# Side-chain replacements in a nanobody against an archaeal protein

A tyrosine in a loop, next to an aspartate, marks the site examined here on the carboxypeptidase regulatory-like domain-containing protein of a Candidatus Bathyarchaeota archaeon. The binder was a nanobody of 117 residues.

Target sequence: MIKIYGKVTDFEGNPIEGATVVIVSKEFEVLYQTFSDGDGKYNLNVNEGNYIALWACKDYAVKNLEYWAWNIPAYQDLEVNPRINGLEVYAINAWMPQGGLPSMQIYFRPMSLKRSREFTQRLGIGFPPSPDEIRNVSNNFSTIDIAPNLTKNEIEVIIDNQTVRVLEINKVKEAAGGNQSIYGYLIQTALPVNSKTSRNPGYSQIRIIITDRETGEKGEGCLFCKRIWEMNNWI

Starting nanobody: EVQLVESGGGLVQPGGSLTLSCAASGFTSFIYYAAWYRQAPGKKRELVAYISSGGTIMYMKSVKGRFTISRDNAKNSVYLQMNSLRAEDTAVYYCAAGFAGEDREYWGQGTLVTVSS

Computed backbone of the complex, before any changes:
């Protein structure tokens, strides 16, 4: 059995009691589950293996959106500390490009609870909208505009417990199906400085922390991936 | 003031079906998320199914393909359709939900499901 543990908190360090913490399969089956305690602490004992995600949430769409950590490498005890508020960082992908400046490319999709409410209000539909409500107004918009506006000052990237510089940031449109688009972010970061590869757990942890300066909301997402130096052995 | 009332529990034979309902009252706002939990005697409470307005739907592995969670915002109601019931599904089932304008999760009092021959 592998222990997955940590604390669920807001972005001020206050513990969040009663948050649901689950490990899911790629079919979004709940394989393991627990709840955070009065100190925000949780503990899961799981079979050794790789899992598609850890999910944590408390009071969805009231105060908070969801926390996601992807590609969970449960081959030794693992600490994951969800932080939740009004932003969600979803669908994180990362890679090292061939050639050029040694760096990490990271794509993620953020969403804001407050901007989601404002978007549906402008469309004259309820929040949260049903699929039928969205379809009924789908001809009235081309972009689902619910992402925060981010600059380098609103993004913190931590790789293997080291804050790395964000070198470039690009807000991009992504096709969302039908005639609609969403906004995502493609960023480039510096690599972490690291010398102790022989003791590494065989993965790198990427954390993305964002702030919506206009709404005051914050969010975090996590991706576990192959160790940074091992990513150069692609193909 | 805010109340969740479960209904639809009862005694059923293995392989049978039940529909649990959870009706919310005392609100003028929408359901942001809903979950069904269950607790058998001497066991810890466990999440059975979860549905959110953001599109997240999750089920326990043991019930996936047999149970379906749904919600009807027009009726402020949440449902759990339970098919192919097994003895290990015997438990008190609790509805939990979060609502627009509220600062906490609300729980029903529970409804007993007994699967026995």
């Amino acid at each position: 059995m592998i222990k997955i543990y940590g604390k669920v908190t807001d972005f001020e360090g206050n513990p969040i009691e009663g948050a649901t913490v689950v490990i899911v399969s790629k079919e979004f089956e709940v394989l393991y589950q627990t709840f955070s305690d009065g100190d925000g602490k949780y503990n899961l004992n799981v079979n050794e293996g790789n899992y598609i995600a850890l999910w944590a949430c408390k009071d969805y769409a009231v105060k908070n959106l969801e926390y996601w950590a992807w590609n969970i490498p449960a081959y030794q005890d693992l600490e994951v500390n969800p932080r939740i508020n009004g932003l969600e960082v979803y669908a994180i992908n990362a890679w090292m490009p061939q050639g050029g400046l040694p760096s990490m490319q990271i794509y993620f999709r953020p969403m804001s609870l407050k901007r989601s409410r404002e978007f549906t209000q402008r469309l004259g539909i309820g929040f949260p909208p049903s699929p039928d409500e969205i379809r009924n107004v789908s001809n009235n918009f081309s972009t689902i505009d619910i992402a925060p506006n981010l600059t380098k000052n609103e993004i913190e990237v931590i790789i293997d417990n080291q804050t790395v510089r964000v070198l470039e940031i690009n807000k991009v449109k992504e096709a969302a199906g039908g005639n609609q688009s969403i906004y995502g972010y493609l960023i480039q970061t510096a690599l972490p400085v690291n010398s102790k590869t022989s003791r590494n757990p065989g993965y790198s942890q990427i954390r993305i922390i964002i702030t919506d300066r206009e709404t005051g909301e914050k969010g975090e997402g996590c991706l576990f991936c192959k160790r940074i130096w091992e990513m150069n052995n692609w193909i | 003031e805010v109340q969740l009332v479960e209904s639809g529990g009862g005694l059923v034979q293995p392989g049978g079906s039940l529909t649990l309902s959870c009706a919310a009252s005392g609100f003028t706002s929408f359901i942001y998320y809903a979950a069904w939990y269950r607790q058998a005697p001497g066991k810890k409470r466990e999440l059975v199914a979860y549905i959110s307005s953001g599109g997240t739907i999750m089920y326990m592995k043991s019930v996936k393909g047999r149970f379906t969670i749904s919600r009807d915002n027009a009726k402020n109601s949440v449902y759990l359709q339970m098919n192919s019931l097994r003895a290990e599904d015997t438990a008190v089932y609790y509805c939990a939900a979060g609502f627009a304008g509220e600062d906490r999760e609300y729980w029903g009092q529970g409804t007993l499901v007994t699967v026995s021959s």

Each candidate was built on the best design so far and compared with it. All structures and outcomes came from computation, and none was measured in an experiment. Residues were numbered sequentially along each chain, without an antibody numbering scheme.

## 1. F99->E

The first replacement put glutamate at F99 in the nanobody's CDR3. The starting design could not be placed reliably on the target, so the phenylalanine had no known partners. The candidate came out behind in the prediction. Its placement was also uncertain, leaving no contacts to explain the result.

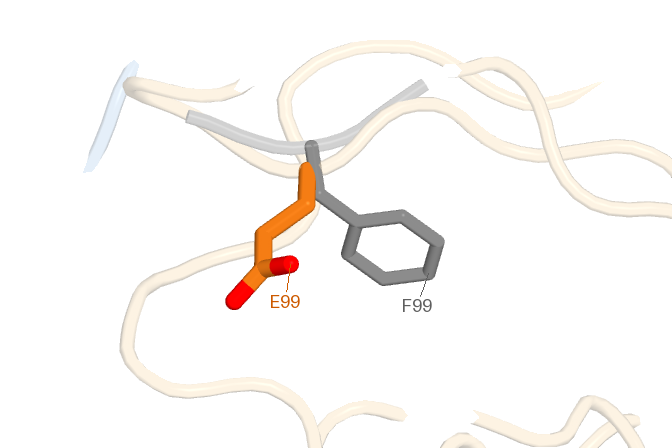
F99->E is shown with the old binder laid onto the new pose, the old side chain gray and the new one orange; target residues, blue elsewhere, are too distant to appear. Dashes in these pictures mark polar contacts in a single prediction; the text counts only contacts that most of the models share.

## 2. E105->H

Histidine next replaced E105 in CDR3, whose contacts were likewise unknown. This was computed to be favorable and was carried forward. The nanobody now took a definite pose, with H105 hydrogen-bonded to target D59. Exchanging a negative charge for a hydrogen-bond donor probably relieved repulsion from that aspartate.

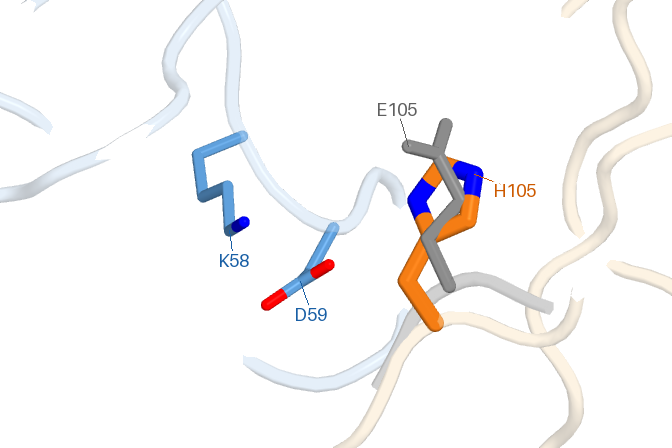
E105->H is shown with target K58 and D59.

## 3. I31->Y

In CDR1, I31 only grazed target F127 and P128 before its replacement by tyrosine. The change was predicted to be very harmful, and no reliable pose remained. The ring may have been too bulky for this position.

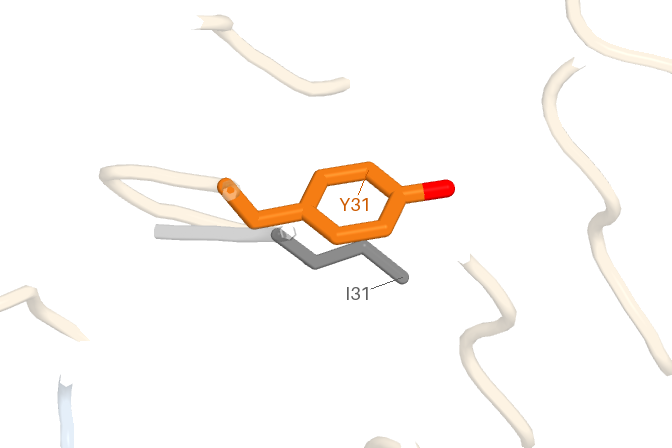
I31->Y is shown with no target residue near enough to draw.

## 4. S52->G and M58->I

Two CDR2 residues changed together. S52, which lay against target Y60 and hydrogen-bonded to E66, became glycine; M58, which rested on target V30 and W55, became isoleucine. The candidate came out far behind in the prediction and had no dependable pose. Either the missing hydroxyl or isoleucine's branching near the backbone could have contributed.

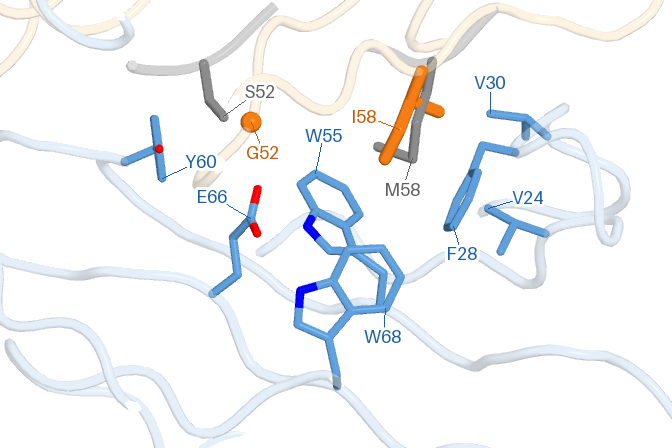
M58->I and S52->G appear with target residues including V30, W55, Y60 and E66.

## 5. F30->Y and S53->R

Tyrosine replaced CDR1 residue F30, which touched target G126. Arginine replaced CDR2 residue S53, which hydrogen-bonded to target Y60 and sat against Y60, F127 and P128. The pair was computed to be unfavorable. The pose shifted, bringing Y30 onto target P129 and S130 and leaving R53 on P128, while binder S52 lost its contacts with Y60 and E66. The long arginine may have displaced CDR2, although its effect was not isolated.

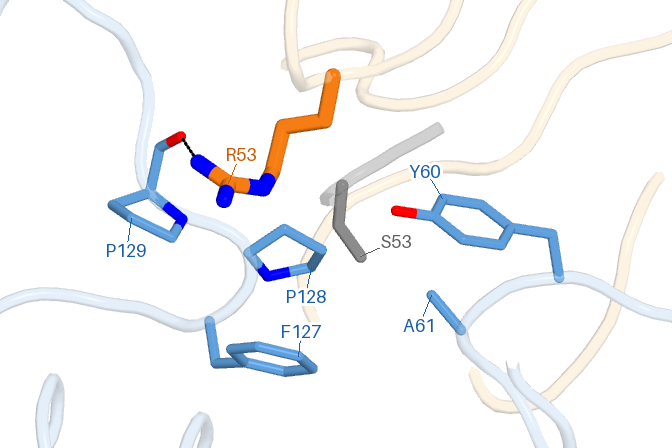
S53->R is shown among target Y60, A61, F127, P128 and P129.

## 6. F30->R

Binder F30, still against target G126, was changed to arginine alone. The prediction placed this candidate behind the best design so far. Its pose was too uncertain to suggest a reason.

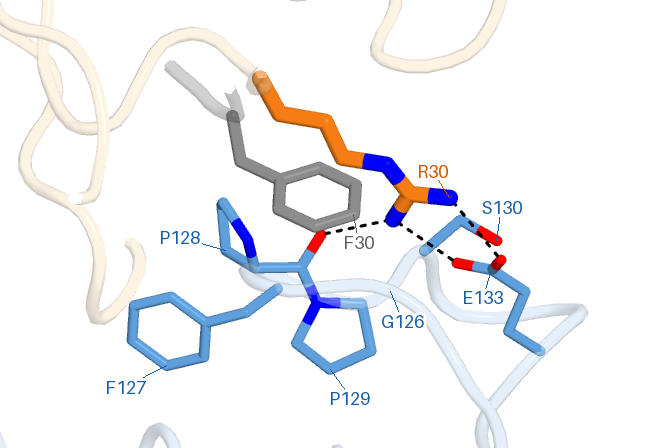
F30->R appears beside target G126 through S130 and E133.

## 7. M58->L

Leucine replaced M58, the CDR2 residue resting on target V30 and W55. This was predicted to be helpful and was retained. L58 lay against target F28 and W55, where a compact, less flexible hydrophobic side chain plausibly suited the aromatic strand surface.

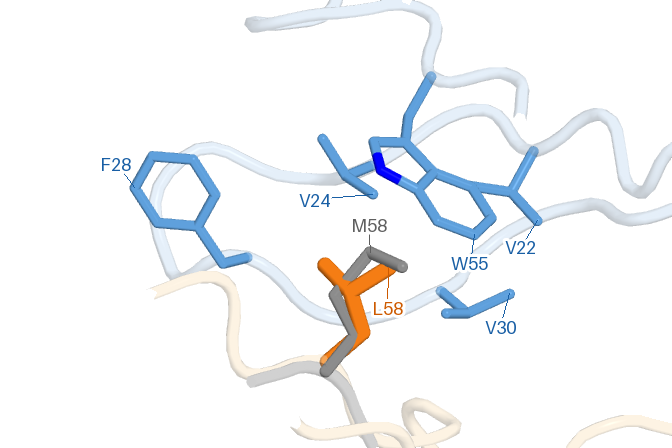
M58->L is shown with target V22, V24, F28, V30 and W55.

## 8. L58->Y and R104->V

Binder L58, in contact with target F28 and W55, became tyrosine, while CDR3 residue R104, which brushed target V62, became valine. The combination was computed to be strongly unfavorable, and the nanobody could no longer be placed with confidence. Crowding at position 58 was one possible cause, and an altered CDR3 another.

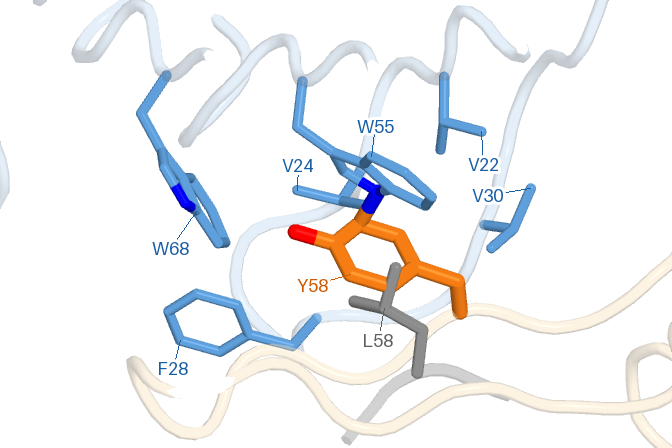
L58->Y appears with target residues including F28, V30, W55 and W68.

## 9. T56->V

T56 in CDR2 hydrogen-bonded to target E66 and touched both E66 and W68. Its replacement by valine was predicted to be very harmful. V56 kept only the W68 contact, and the bond from binder H105 to target D59 also disappeared. Because valine resembles threonine in shape but lacks its hydroxyl, the lost bond to E66 was the likely cause.

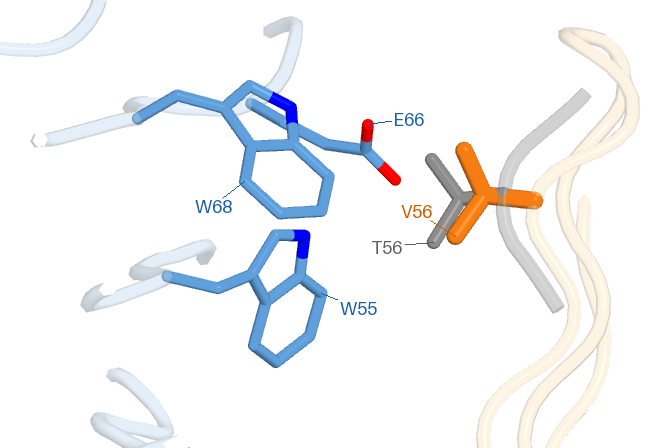
T56->V is shown with target W55, E66 and W68.

## 10. S53->K and D103->A

Lysine replaced binder S53, then against target F127 and P128, and alanine replaced CDR3 residue D103, which scarcely reached target V62. The candidate fell far behind in the prediction, with no trustworthy pose. Lysine may have been too long for position 53, but the alanine could also have been responsible.

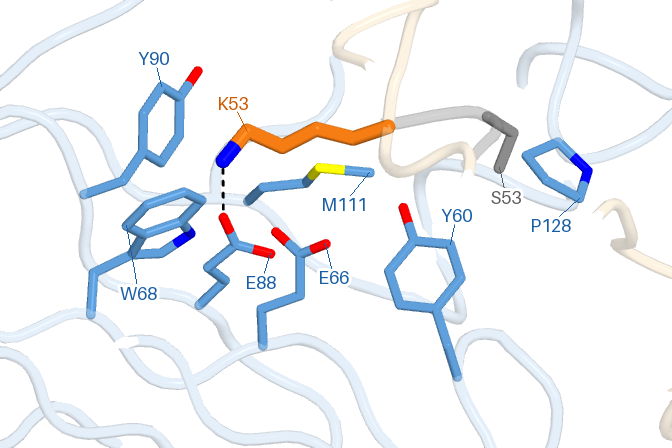
S53->K appears with target residues including Y60, E66, M111 and P128.

## 11. S53->L and H105->A

Binder S53, beside target F127 and P128, became leucine, and H105, hydrogen-bonded to target D59, became alanine. Together they were computed to be unfavorable. L53 added a contact with target M111, whereas A105 still touched D59 without bonding to it. The extra hydrophobic contact may not have offset the lost polar one.

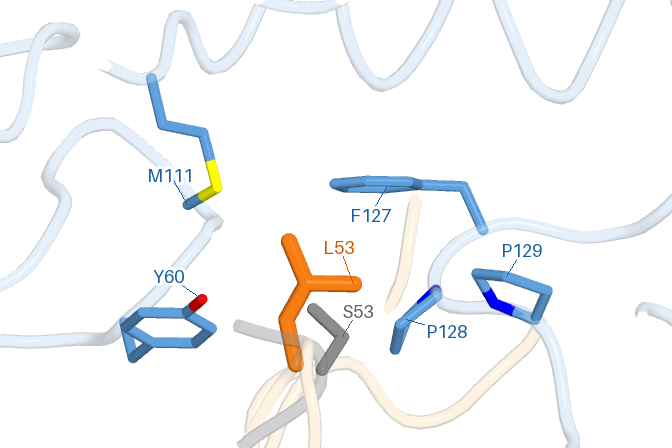
S53->L is shown with target Y60, M111, F127, P128 and P129.

## 12. Y32->W and S53->L

The same leucine, replacing the serine beside target F127 and P128, was paired with tryptophan at CDR1 residue Y32, which contacted target A61 and R117. This candidate came out behind in the prediction. W32 only skimmed target A61 and F127. L53 met target Y60, M111 and F127 and bonded to Y60 through its backbone, but binder S52 and T56 lost their hydrogen bonds to E66, as did G54 to Y60. The added bulk seemingly disturbed CDR2's polar contacts.

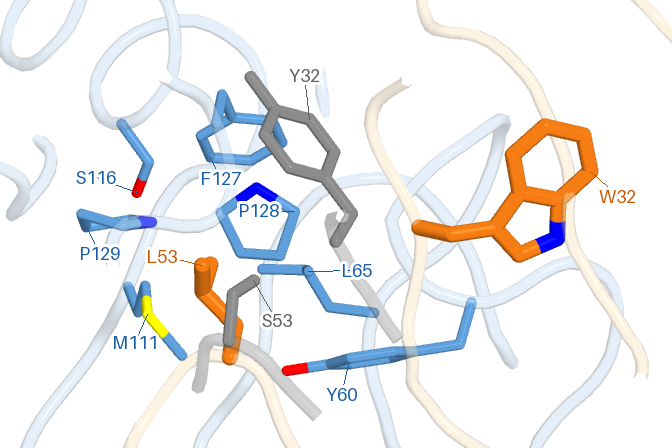
S53->L and Y32->W appear with target residues including Y60, M111, F127 and P128.

## 13. S52->G

Glycine alone now replaced binder S52, which touched target Y60 and hydrogen-bonded to E66. The replacement was computed to be strongly unfavorable. G52 made only glancing contacts, and new contacts from binder Y50 and S53 to target Y60 did not compensate. Removing the side chain probably cost both packing and hydrogen bonding, and may have loosened the loop.

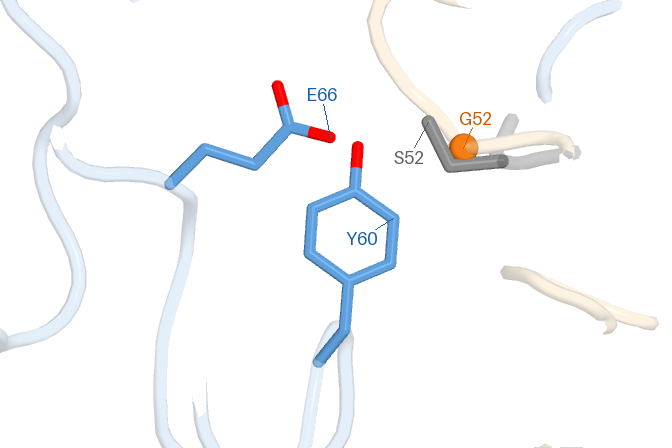
S52->G is shown with target Y60 and E66.

## 14. S29->D and F30->R

In CDR1, aspartate replaced S29, which had no consistent target partner, and arginine replaced F30, then resting on target G124. The pair came out ahead in the prediction and was carried forward. R30 lay along target G126, F127 and P128, hydrogen-bonded to the P128 backbone and formed a salt bridge with E133. These gains apparently outweighed the loss of bonds from binder Y50 and S52 to target E66.

Arginine alone had fallen behind in candidate 6, so its value seemed to depend on context. D29 made no lasting target contact but may have helped position the loop; the leucine since introduced at position 58 could also have mattered.

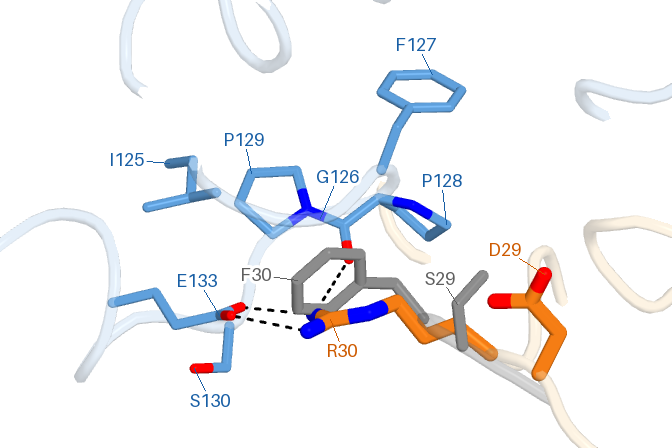
F30->R and S29->D appear beside target I125 through S130 and E133.

## 15. Y32->L and S52->N

Binder Y32, now against target A61, V62, F127 and P128 and hydrogen-bonded to R117, became leucine. Binder S52, left touching only target Y60, became asparagine. The combination was predicted to be helpful and was kept. L32 preserved the hydrophobic contacts, N52 retained Y60 and bonded to target E66, and binder R30 gained a bond to the G126 backbone. Leucine may have sufficed for the nonpolar patch while the amide reached the glutamate, but neither was tested alone.

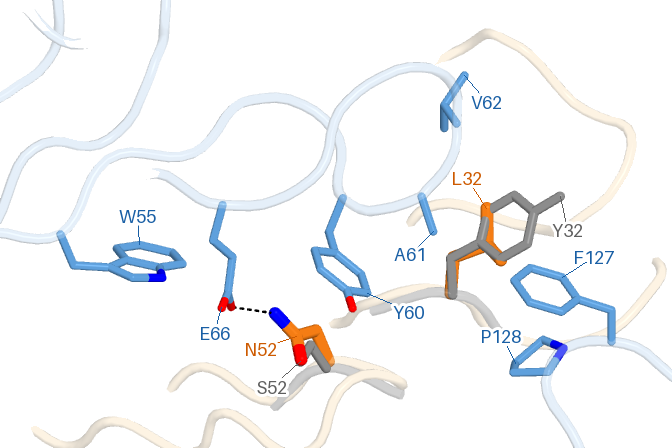
Y32->L and S52->N are shown with target residues including Y60, A61, V62, E66, F127 and P128.

## 16. Y33->S and G54->I

Serine replaced CDR1 residue Y33, which hydrogen-bonded to target D59 and lay against D59 and Y60. Isoleucine replaced CDR2 residue G54, which lightly touched target Y60. The pair was predicted to be very harmful. S33 bonded to the Y60 backbone but lost D59, I54 reached target M111, and the bonds from binder T56 to E66 and R30 to G126 vanished. Loss of the ring or strain at the former glycine could each have contributed.

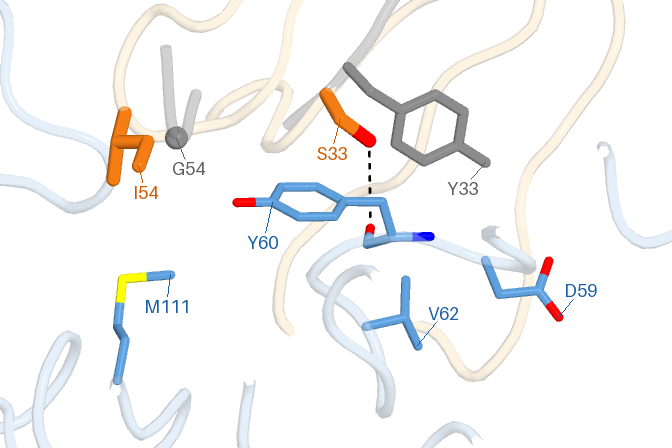
Y33->S and G54->I appear with target D59, Y60, V62 and M111.

## The resulting design and the target's preferences

Candidate 15 was the best overall, far ahead of the start in the prediction and with a confidently modelled interface. It carried S29->D, F30->R, Y32->L, S52->N, M58->L and E105->H.

Final nanobody: EVQLVESGGGLVQPGGSLTLSCAASGFTDRILYAAWYRQAPGKKRELVAYINSGGTILYMKSVKGRFTISRDNAKNSVYLQMNSLRAEDTAVYYCAAGFAGEDRHYWGQGTLVTVSS

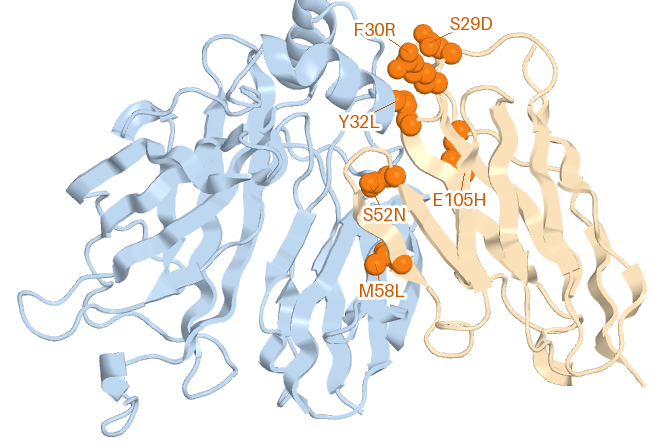
The final complex is shown with the target pale blue, the binder pale orange and the side chains that differ from the start as orange spheres.

The predictions favored hydrogen-bond donors facing the target's acidic loop residues: binder N52 and T56 toward E66, and Y33 toward D59. Histidine was preferred to glutamate at binder position 105, although its bond to D59 was absent from the final model. Binder R30, in the presence of D29 and L58, suited the target's G126 to P128 loop and helical E133.

Moderately sized hydrophobic side chains were favored on the nonpolar patches, with binder L32 against target A61, V62, F127 and P128, and L58 finally against V30 and W55. Unchanged binder residues extended the modelled interface along the target's strands, notably Y59 and K61 through backbone hydrogen bonds with V30, and Y37 against F35.

The predictions argued against glycine at binder position 52, valine at 56 and tyrosine at 31. Less certainly, because these changes came only in pairs, they also favored keeping position 53 small, retaining Y33 and G54, and avoiding tryptophan at 32 and isoleucine or tyrosine at 58.